A surface built almost entirely from helices poses an awkward chemical problem. Its backbone hydrogen bonds are largely spoken for, so a binder has to work mostly with side chains, covering the greasy ones without stranding their polar and charged neighbors. The target here, a DUF3967 domain-containing protein from Parageobacillus, offers such a surface, and the starting design is a 69-residue minibinder that lays two helices against it.

Target sequence: MKRFMEIKQSRDMTLEQAAEAVMAWVQQSNMAVSVIEKKQESDRYNDDIKTLKEMVAQQNELLKELMMKLDQQQKYIDESLKKRDELLMQSLKESMETRKMIAAAKEEEGKKKGFWARLFGK

Starting binder: SSLSELLSALRKRKVAIAKIIDALKAKKAPEDEELIKLFEESGKITDEALKIAEEMIKIAEEIEEAEES

The predicted pose of the binder on its target:
Amino acid sequence: MKRFMEIKQSRDMTLEQAAEAVMAWVQQSNMAVSVIEKKQESDRYNDDIKTLKEMVAQQNELLKELMMKLDQQQKYIDESLKKRDELLMQSLKESMETRKMIAAAKEEEGKKKGFWARLFGK
Amino acid sequence: SSLSELLSALRKRKVAIAKIIDALKAKKAPEDEELIKLFEESGKITDEALKIAEEMIKIAEEIEEAEES
Repeated sequence: MKRFMEIKQSRDMTLEQAAEAVMAWVQQSNMAVSVIEKKQESDRYNDDIKTLKEMVAQQNELLKELMMKLDQQQKYIDESLKKRDELLMQSLKESMETRKMIAAAKEEEGKKKGFWARLFGK
Repeated sequence: SSLSELLSALRKRKVAIAKIIDALKAKKAPEDEELIKLFEESGKITDEALKIAEEMIKIAEEIEEAEES
């Protein structure tokens, strides 16, 4: 378990790292707007547009990987909840069986008392 | 908290993409149509990521509520 977790952490992006990467892109977005608004004034416009396309493509791939990670975590959580629900239902079932055994014991005791009362009470 | 930070960042990304698309459409340059489509795709992916993150927050709240009862 410990070694598995270490390998997973070395490859997997944490949610905090993902949030930081998304925010870094948001901060760069003001530069994207500036490039677009100045396109007619720069001989570098075609290079700047190529850079924007690469940046968007990289961020799109980052988000796709994040969605895959979130889906995997959601599946793990759903299975853990299902397992917990099964354990809770088993515990409830055992409690209900205990209550049935207690009720049956009380009923049998009551029959005993009624039998003795008829026999000795007159 | 980290999931909450991610959600906030994704919402800001959605706003930023909308601004970029508006700027591109205002210029009406034919060569920028491919770039508009790339940013529109990015917005759609951001919306999908937001939906997943919101669902996970809802699940986390349900787990926390169940543990308190």

All structures and binding changes here are computed predictions, not experimental observations. Each trial makes substitutions in the binder and is compared with the baseline, the best design up to that point.

Problem: Does E34N improve predicted binding, or is it a liability?

Solution: Neither; it's neutral. Glu34, on the binder's second helix, forms a salt bridge with the target's Lys53. The shorter, uncharged asparagine finds no lasting partner. The bridge seems to be worth little, perhaps because water competes well for both charges. The starting design remains the baseline.

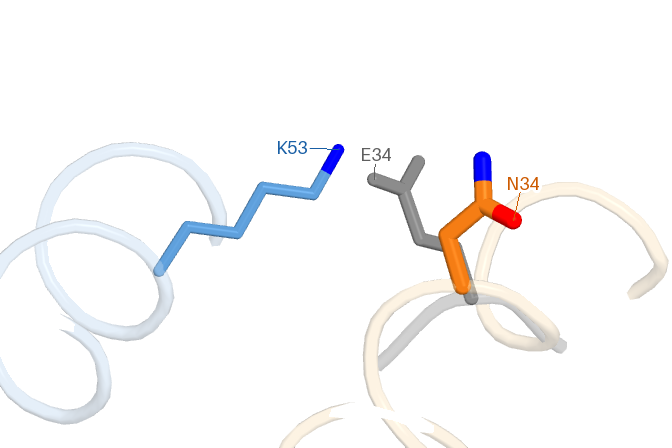
E34N beside the target's Lys53, with the old side chain in gray, the new one in orange and target residues in blue. Throughout, dashed lines are the polar contacts of just the one model drawn; the text follows the consensus of the predictions, so the two can differ.

Problem: If we introduced I59V, should we expect the binder to improve?

Solution: No, expect no meaningful change. Ile59, far along the second helix, rests against the target's Gln74. Valine, one carbon smaller, only grazes the target's Ile77. The original packing apparently contributes little, and isoleucine stays.

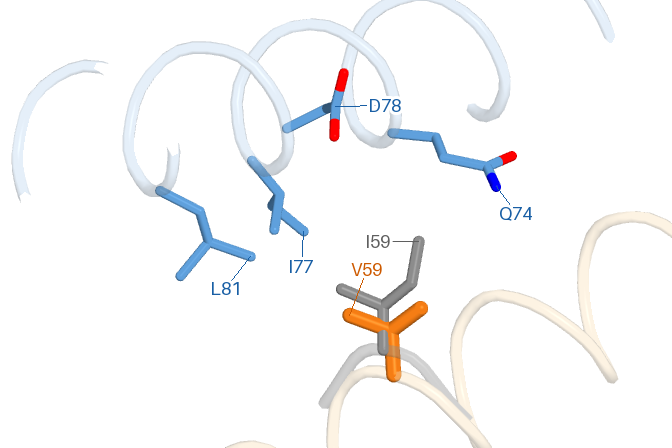
I59V with the target's Gln74, Ile77, Asp78 and Leu81.

Problem: Should the I52K variant be considered a downgrade from the baseline?

Solution: No, it is a predicted upgrade. Ile52, on the second helix, packs against the target's Met67 and Leu70. Lysine keeps the Met67 contact and adds a salt bridge to the target's Asp71. It plausibly suits this border between oily and acidic surface because it has both a hydrocarbon stem and a positive tip. I52K joins the baseline.

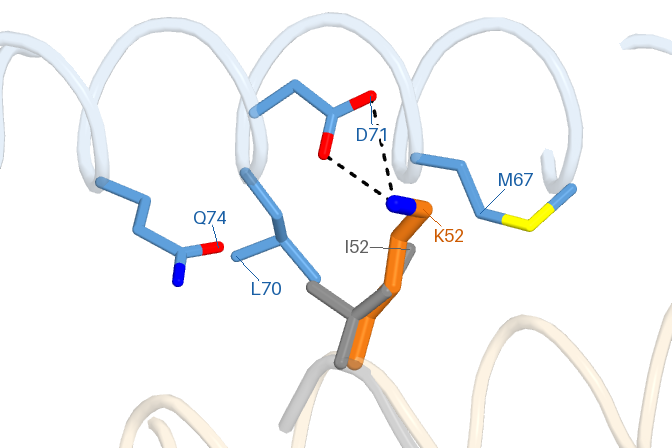
I52K with the target's Met67, Leu70, Asp71 and Gln74.

Problem: Does K12G help predicted binding, or hurt it?

Solution: Neither; it's neutral. Lys12, on the first helix, lies across the target's Met23 and Val26, whereas glycine barely reaches Val26. Glycine also tends to loosen a helix, yet no net cost appears, suggesting that this packing is dispensable. The baseline keeps its lysine.

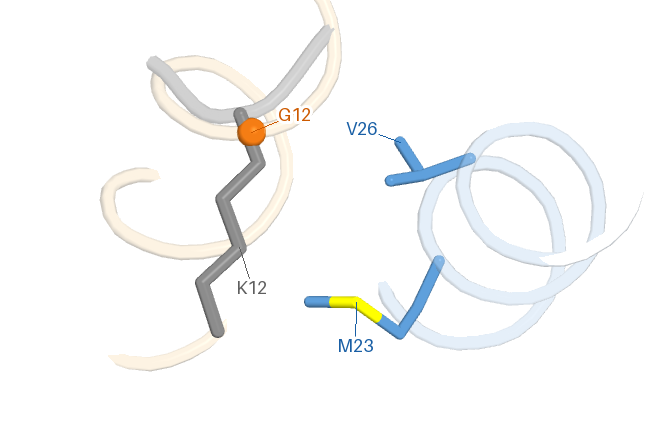
K12G with the target's Met23 and Val26.

Problem: If we introduced M56Q, should we expect a better binder?

Solution: Yes, improvement expected. In the baseline, Met56 on the second helix sits against two polar target residues, Gln73 and Gln74. Glutamine instead packs against the target's Leu70 and hydrogen bonds to its backbone. An amide of about methionine's length probably makes better use of this partly polar patch. The gain comes even though binder Glu34 loses its bridge to the target's Lys53. M56Q is carried forward.

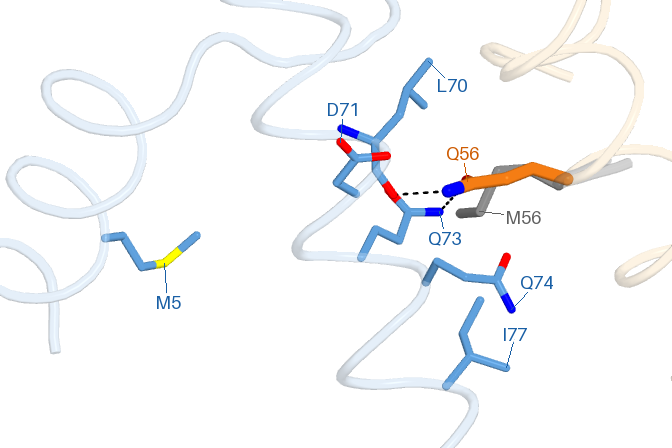
M56Q with the target's Leu70, Asp71, Gln73, Gln74 and Ile77.

Problem: We would like to know whether A9F/K19L is a downgrade from the baseline.

Solution: Yes, a predicted downgrade. Both positions are on the first helix. Ala9 fits against the target's Val22 and Met23, and phenylalanine extends that contact to Val26. Lys19 only brushes the target's Val33, and leucine makes no consistent contact.

The binder also shifts: its Leu3, Leu6 and Lys12 lose contact with the target's Leu15, Ala18 and Met23, respectively, although new contacts form along the second helix. The large ring may be levering the first helix out of place, but neither substitution is tested alone, so the blame cannot be assigned. Both are dropped.

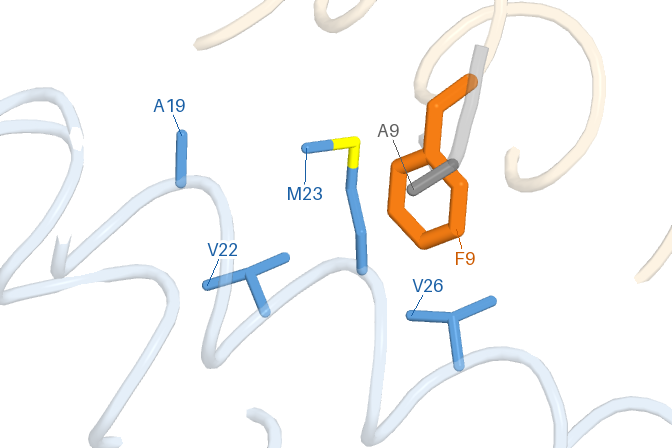
A9F with the target's Ala19, Val22, Met23 and Val26.

Problem: Is L38R predicted to improve binding, or is it a liability?

Solution: It's a liability. Leu38, early in the second helix, packs against the target's Lys53 and Val56. Arginine skims those two, along with Ala57 and Asn60, without settling against any. The likely cost is the loss of a compact hydrophobic fit, perhaps compounded by bringing a positive charge near Lys53. Leucine stays.

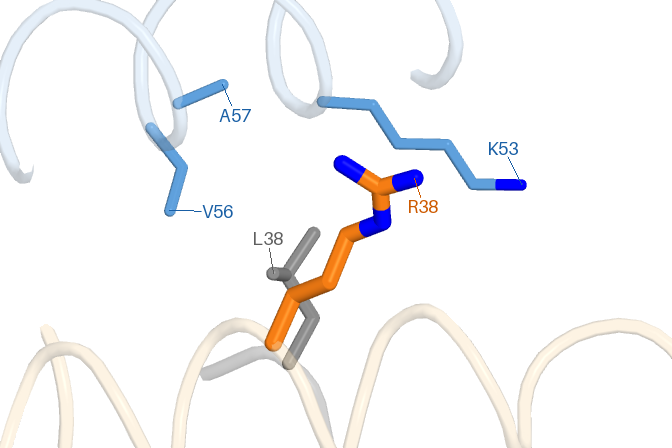
L38R with the target's Lys53, Val56 and Ala57.

Problem: Should we expect the binder to improve with R13A?

Solution: No, expect no meaningful change. Arg13, on the first helix, looks important: it packs against the target's Val22, Trp25, Gln59 and Leu63 and hydrogen bonds to Gln59 and Asn60. Alanine makes only glancing contacts. Possibly the cost of immobilizing arginine and stripping away its water cancels what it earns, or new packing by binder Leu10 and Ile20 compensates. The baseline is unchanged.

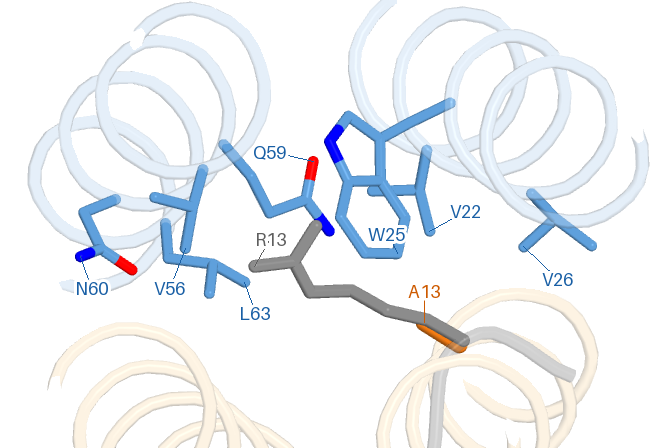
R13A with the target's Val22, Trp25, Gln59, Asn60 and Leu63.

Problem: Should L10A be counted as a downgrade from the baseline?

Solution: Yes, and the predicted decline is large. Leu10, on the first helix, packs against the target's Val22, which alanine hardly reaches. Elsewhere, binder Leu6 loses the target's Leu66, and binder Ala23 loses the target's Ile36. These changes do not fully explain so steep a drop. Leucine may fill space that supports the seating of the whole helix, and it is retained.

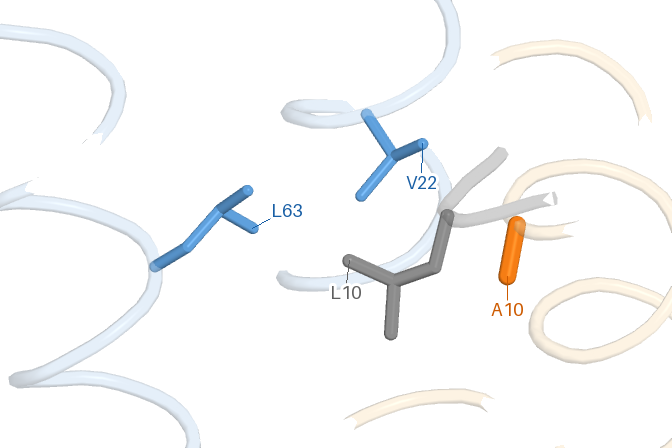
L10A with the target's Val22 and Leu63.

Problem: Does I45L/A49V improve predicted binding, or is it a liability?

Solution: It improves binding in the model. The two positions are a turn apart on the second helix. Ile45 packs against the target's Asn60 and Leu63, and leucine adds Lys64. Ala49 touches the target's Met67, and valine adds Leu66. Modest changes in shape and bulk seem to fill this largely hydrophobic stretch better, even as binder Arg13 gives up several contacts. Either substitution or both could be responsible, and the pair enters the baseline.

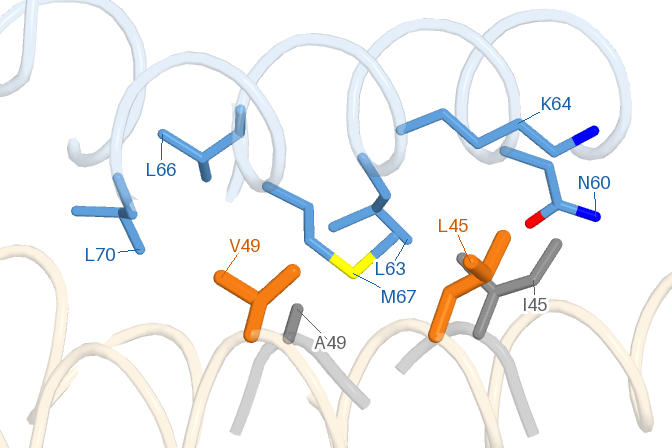
I45L/A49V with the target's Asn60, Leu63, Lys64, Leu66, Met67 and Leu70.

Problem: If we introduced E5F, should we expect the binder to improve?

Solution: No, expect a decline. Glu5, near the start of the first helix, just grazes the target's Ala19. Phenylalanine packs against Ala19, Glu20 and Met23, so the contacts alone do not explain the loss. One possibility is that an oily ring is poorly placed beside the target's charged Glu20. Glutamate stays.

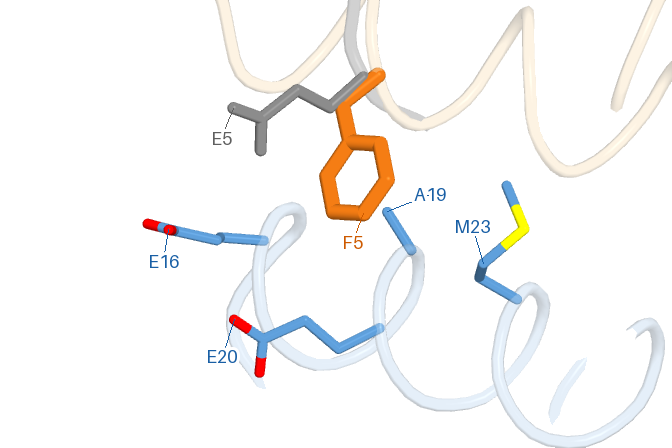
E5F with the target's Glu16, Ala19, Glu20 and Met23.

Problem: We would like to know whether L38Y is a step down from the baseline.

Solution: Yes, it is predicted to be much worse. Leu38 packs against the target's Lys53 and Val56 and has a backbone hydrogen bond with Asn60. Tyrosine keeps all three partners, and also packs against Ala57 and hydrogen bonds to its backbone.

On the first helix, however, binder Leu10 loses the target's Val22, binder Ile20 loses Ser29, and binder Lys27 loses its bond to the backbone of Ile36, while some other contacts form. Taken with the arginine result, this suggests that position 38 accommodates leucine better than larger, more polar side chains. The substitution is discarded.

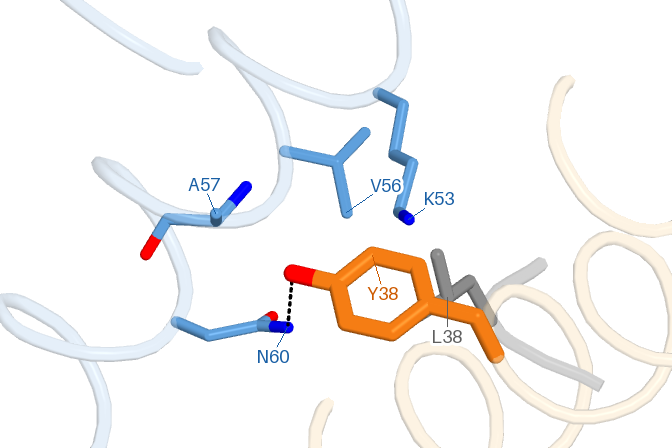
L38Y with the target's Lys53, Val56, Ala57 and Asn60.

Problem: Is A53I/Q56T a predicted gain or a liability?

Solution: Neither; it's neutral. On the second helix, Ala53 barely meets the target's Leu70, while isoleucine packs against it. Gln56 by now hydrogen bonds to the target's Gln73 as well as the Leu70 backbone, and packs against Gln73 and Ile77; the shorter threonine holds none of these. A gain at one position may offset a loss at the other, though the pair cannot establish that. Neither is kept.

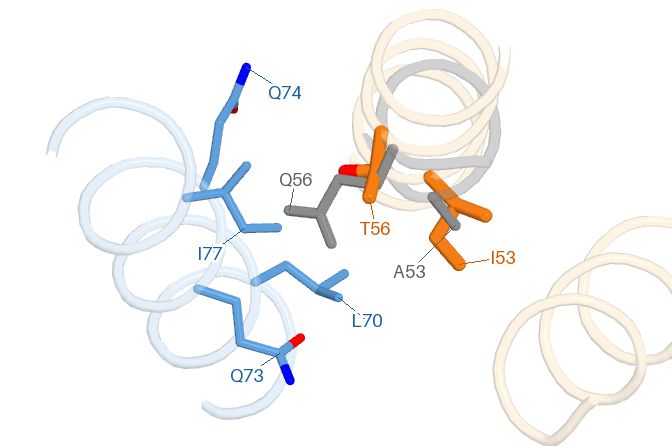
A53I/Q56T with the target's Leu70, Gln73, Gln74 and Ile77.

Problem: If we introduced L3I, should we expect stronger binding?

Solution: No, expect no meaningful change. Leu3, at the tip of the first helix, packs against the target's Leu15. Its isomer isoleucine touches Leu15 and Leu70 only lightly. Exact shape seems to matter little at this end of the helix, and leucine stays.

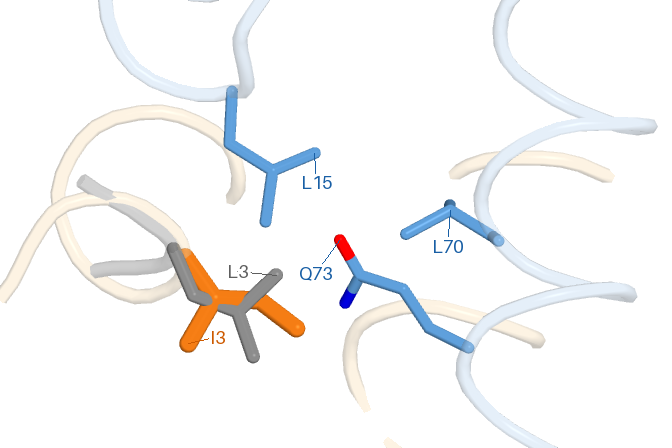
L3I with the target's Leu15, Leu70 and Gln73.

Problem: Should the I59R variant be considered a downgrade?

Solution: No, it is predicted to be essentially a lateral move. In this baseline Ile59 only brushes the target's Gln74 and Ile77. Arginine forms a salt bridge with the target's Asp78, to no net benefit. Since valine is also neutral here, the position is probably too peripheral to matter much. The baseline stands.

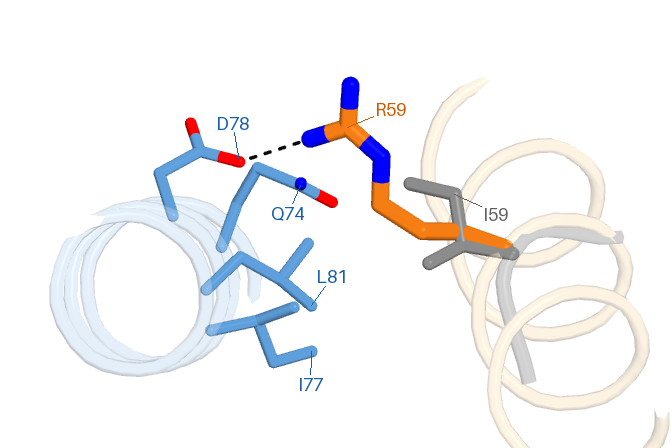
I59R with the target's Gln74, Ile77, Asp78 and Leu81.

Problem: Does S42T improve predicted binding, or is it a liability?

Solution: It's a liability. Ser42, on the second helix, hydrogen bonds to the target's Asn60. Threonine keeps that bond and adds packing against the target's Val56, so no lost contact accounts for the result. Its extra methyl group may crowd a tight spot, or its branching may suit the helix less well. Serine stays.

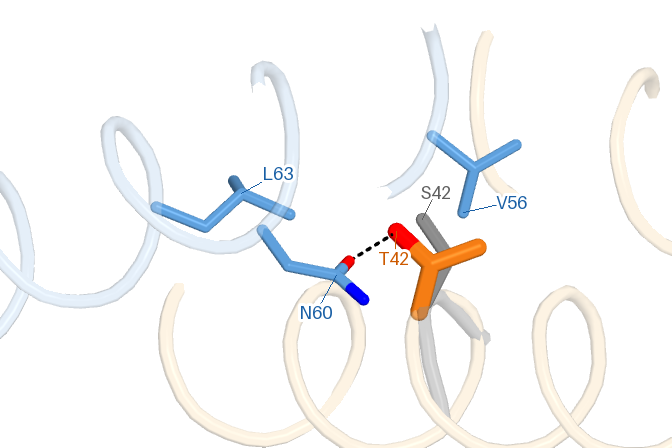
S42T with the target's Val56, Asn60 and Leu63.

Problem: If we introduced K27T/Q56A, should we expect the binder to improve?

Solution: No, expect a decline. Lys27, at the end of the first helix, packs against the target's Ile36 and Tyr45 and hydrogen bonds to Tyr45 and the Ile36 backbone. Threonine trades all this for packing against the target's Lys39. Alanine at 56 loses glutamine's bonds to the target's Leu70 and Gln73, and merely grazes Gln74. Shortening two hydrogen-bonding side chains plausibly explains the loss, but their shares cannot be separated. Neither substitution is adopted.

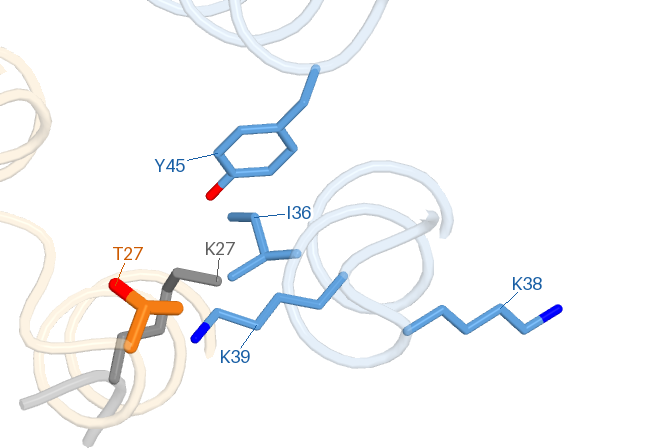
K27T with the target's Ile36, Lys38, Lys39 and Tyr45.

The best design overall carries I45L/A49V/I52K/M56Q, all on the second helix. It is predicted to bind far better than the starting design, and its interface is modelled with confidence.

Final binder: SSLSELLSALRKRKVAIAKIIDALKAKKAPEDEELIKLFEESGKLTDEVLKKAEEQIKIAEEIEEAEES

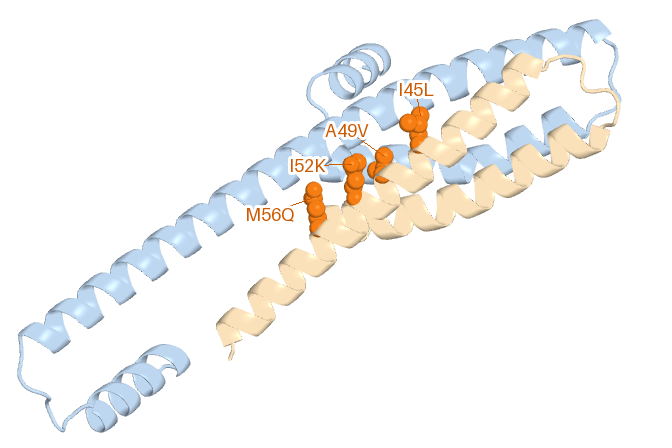
The final complex, with the target in pale blue, the binder in pale orange and the side chains that differ from the start as orange spheres.

For this target, the predictions favor a core of medium-sized aliphatic side chains: binder Leu10 against the target's Val22, binder Leu38 against Lys53 and Val56, and the Leu45 and Val49 pair against the stretch from Asn60 to Met67. Within that core, they prefer a small serine at 42 to meet the target's Asn60. Farther along, they favor long side chains with polar tips: lysine at 52, which covers the target's Met67 while reaching Asp71, and glutamine at 56, which bonds to the Leu70 backbone and Gln73. Binder Lys27 and Ala9 are prudent to keep, though each is tested only as part of a pair.

Binder positions 3, 12, 13, 34 and 59 appear tolerant of the replacements tried. The predictions argue against shrinking Leu10, putting arginine or tyrosine at 38, branching Ser42, or placing phenylalanine at 5. They also caution against pursuing contacts for their own sake, since several side chains that touch more of this target give a weaker modelled binder.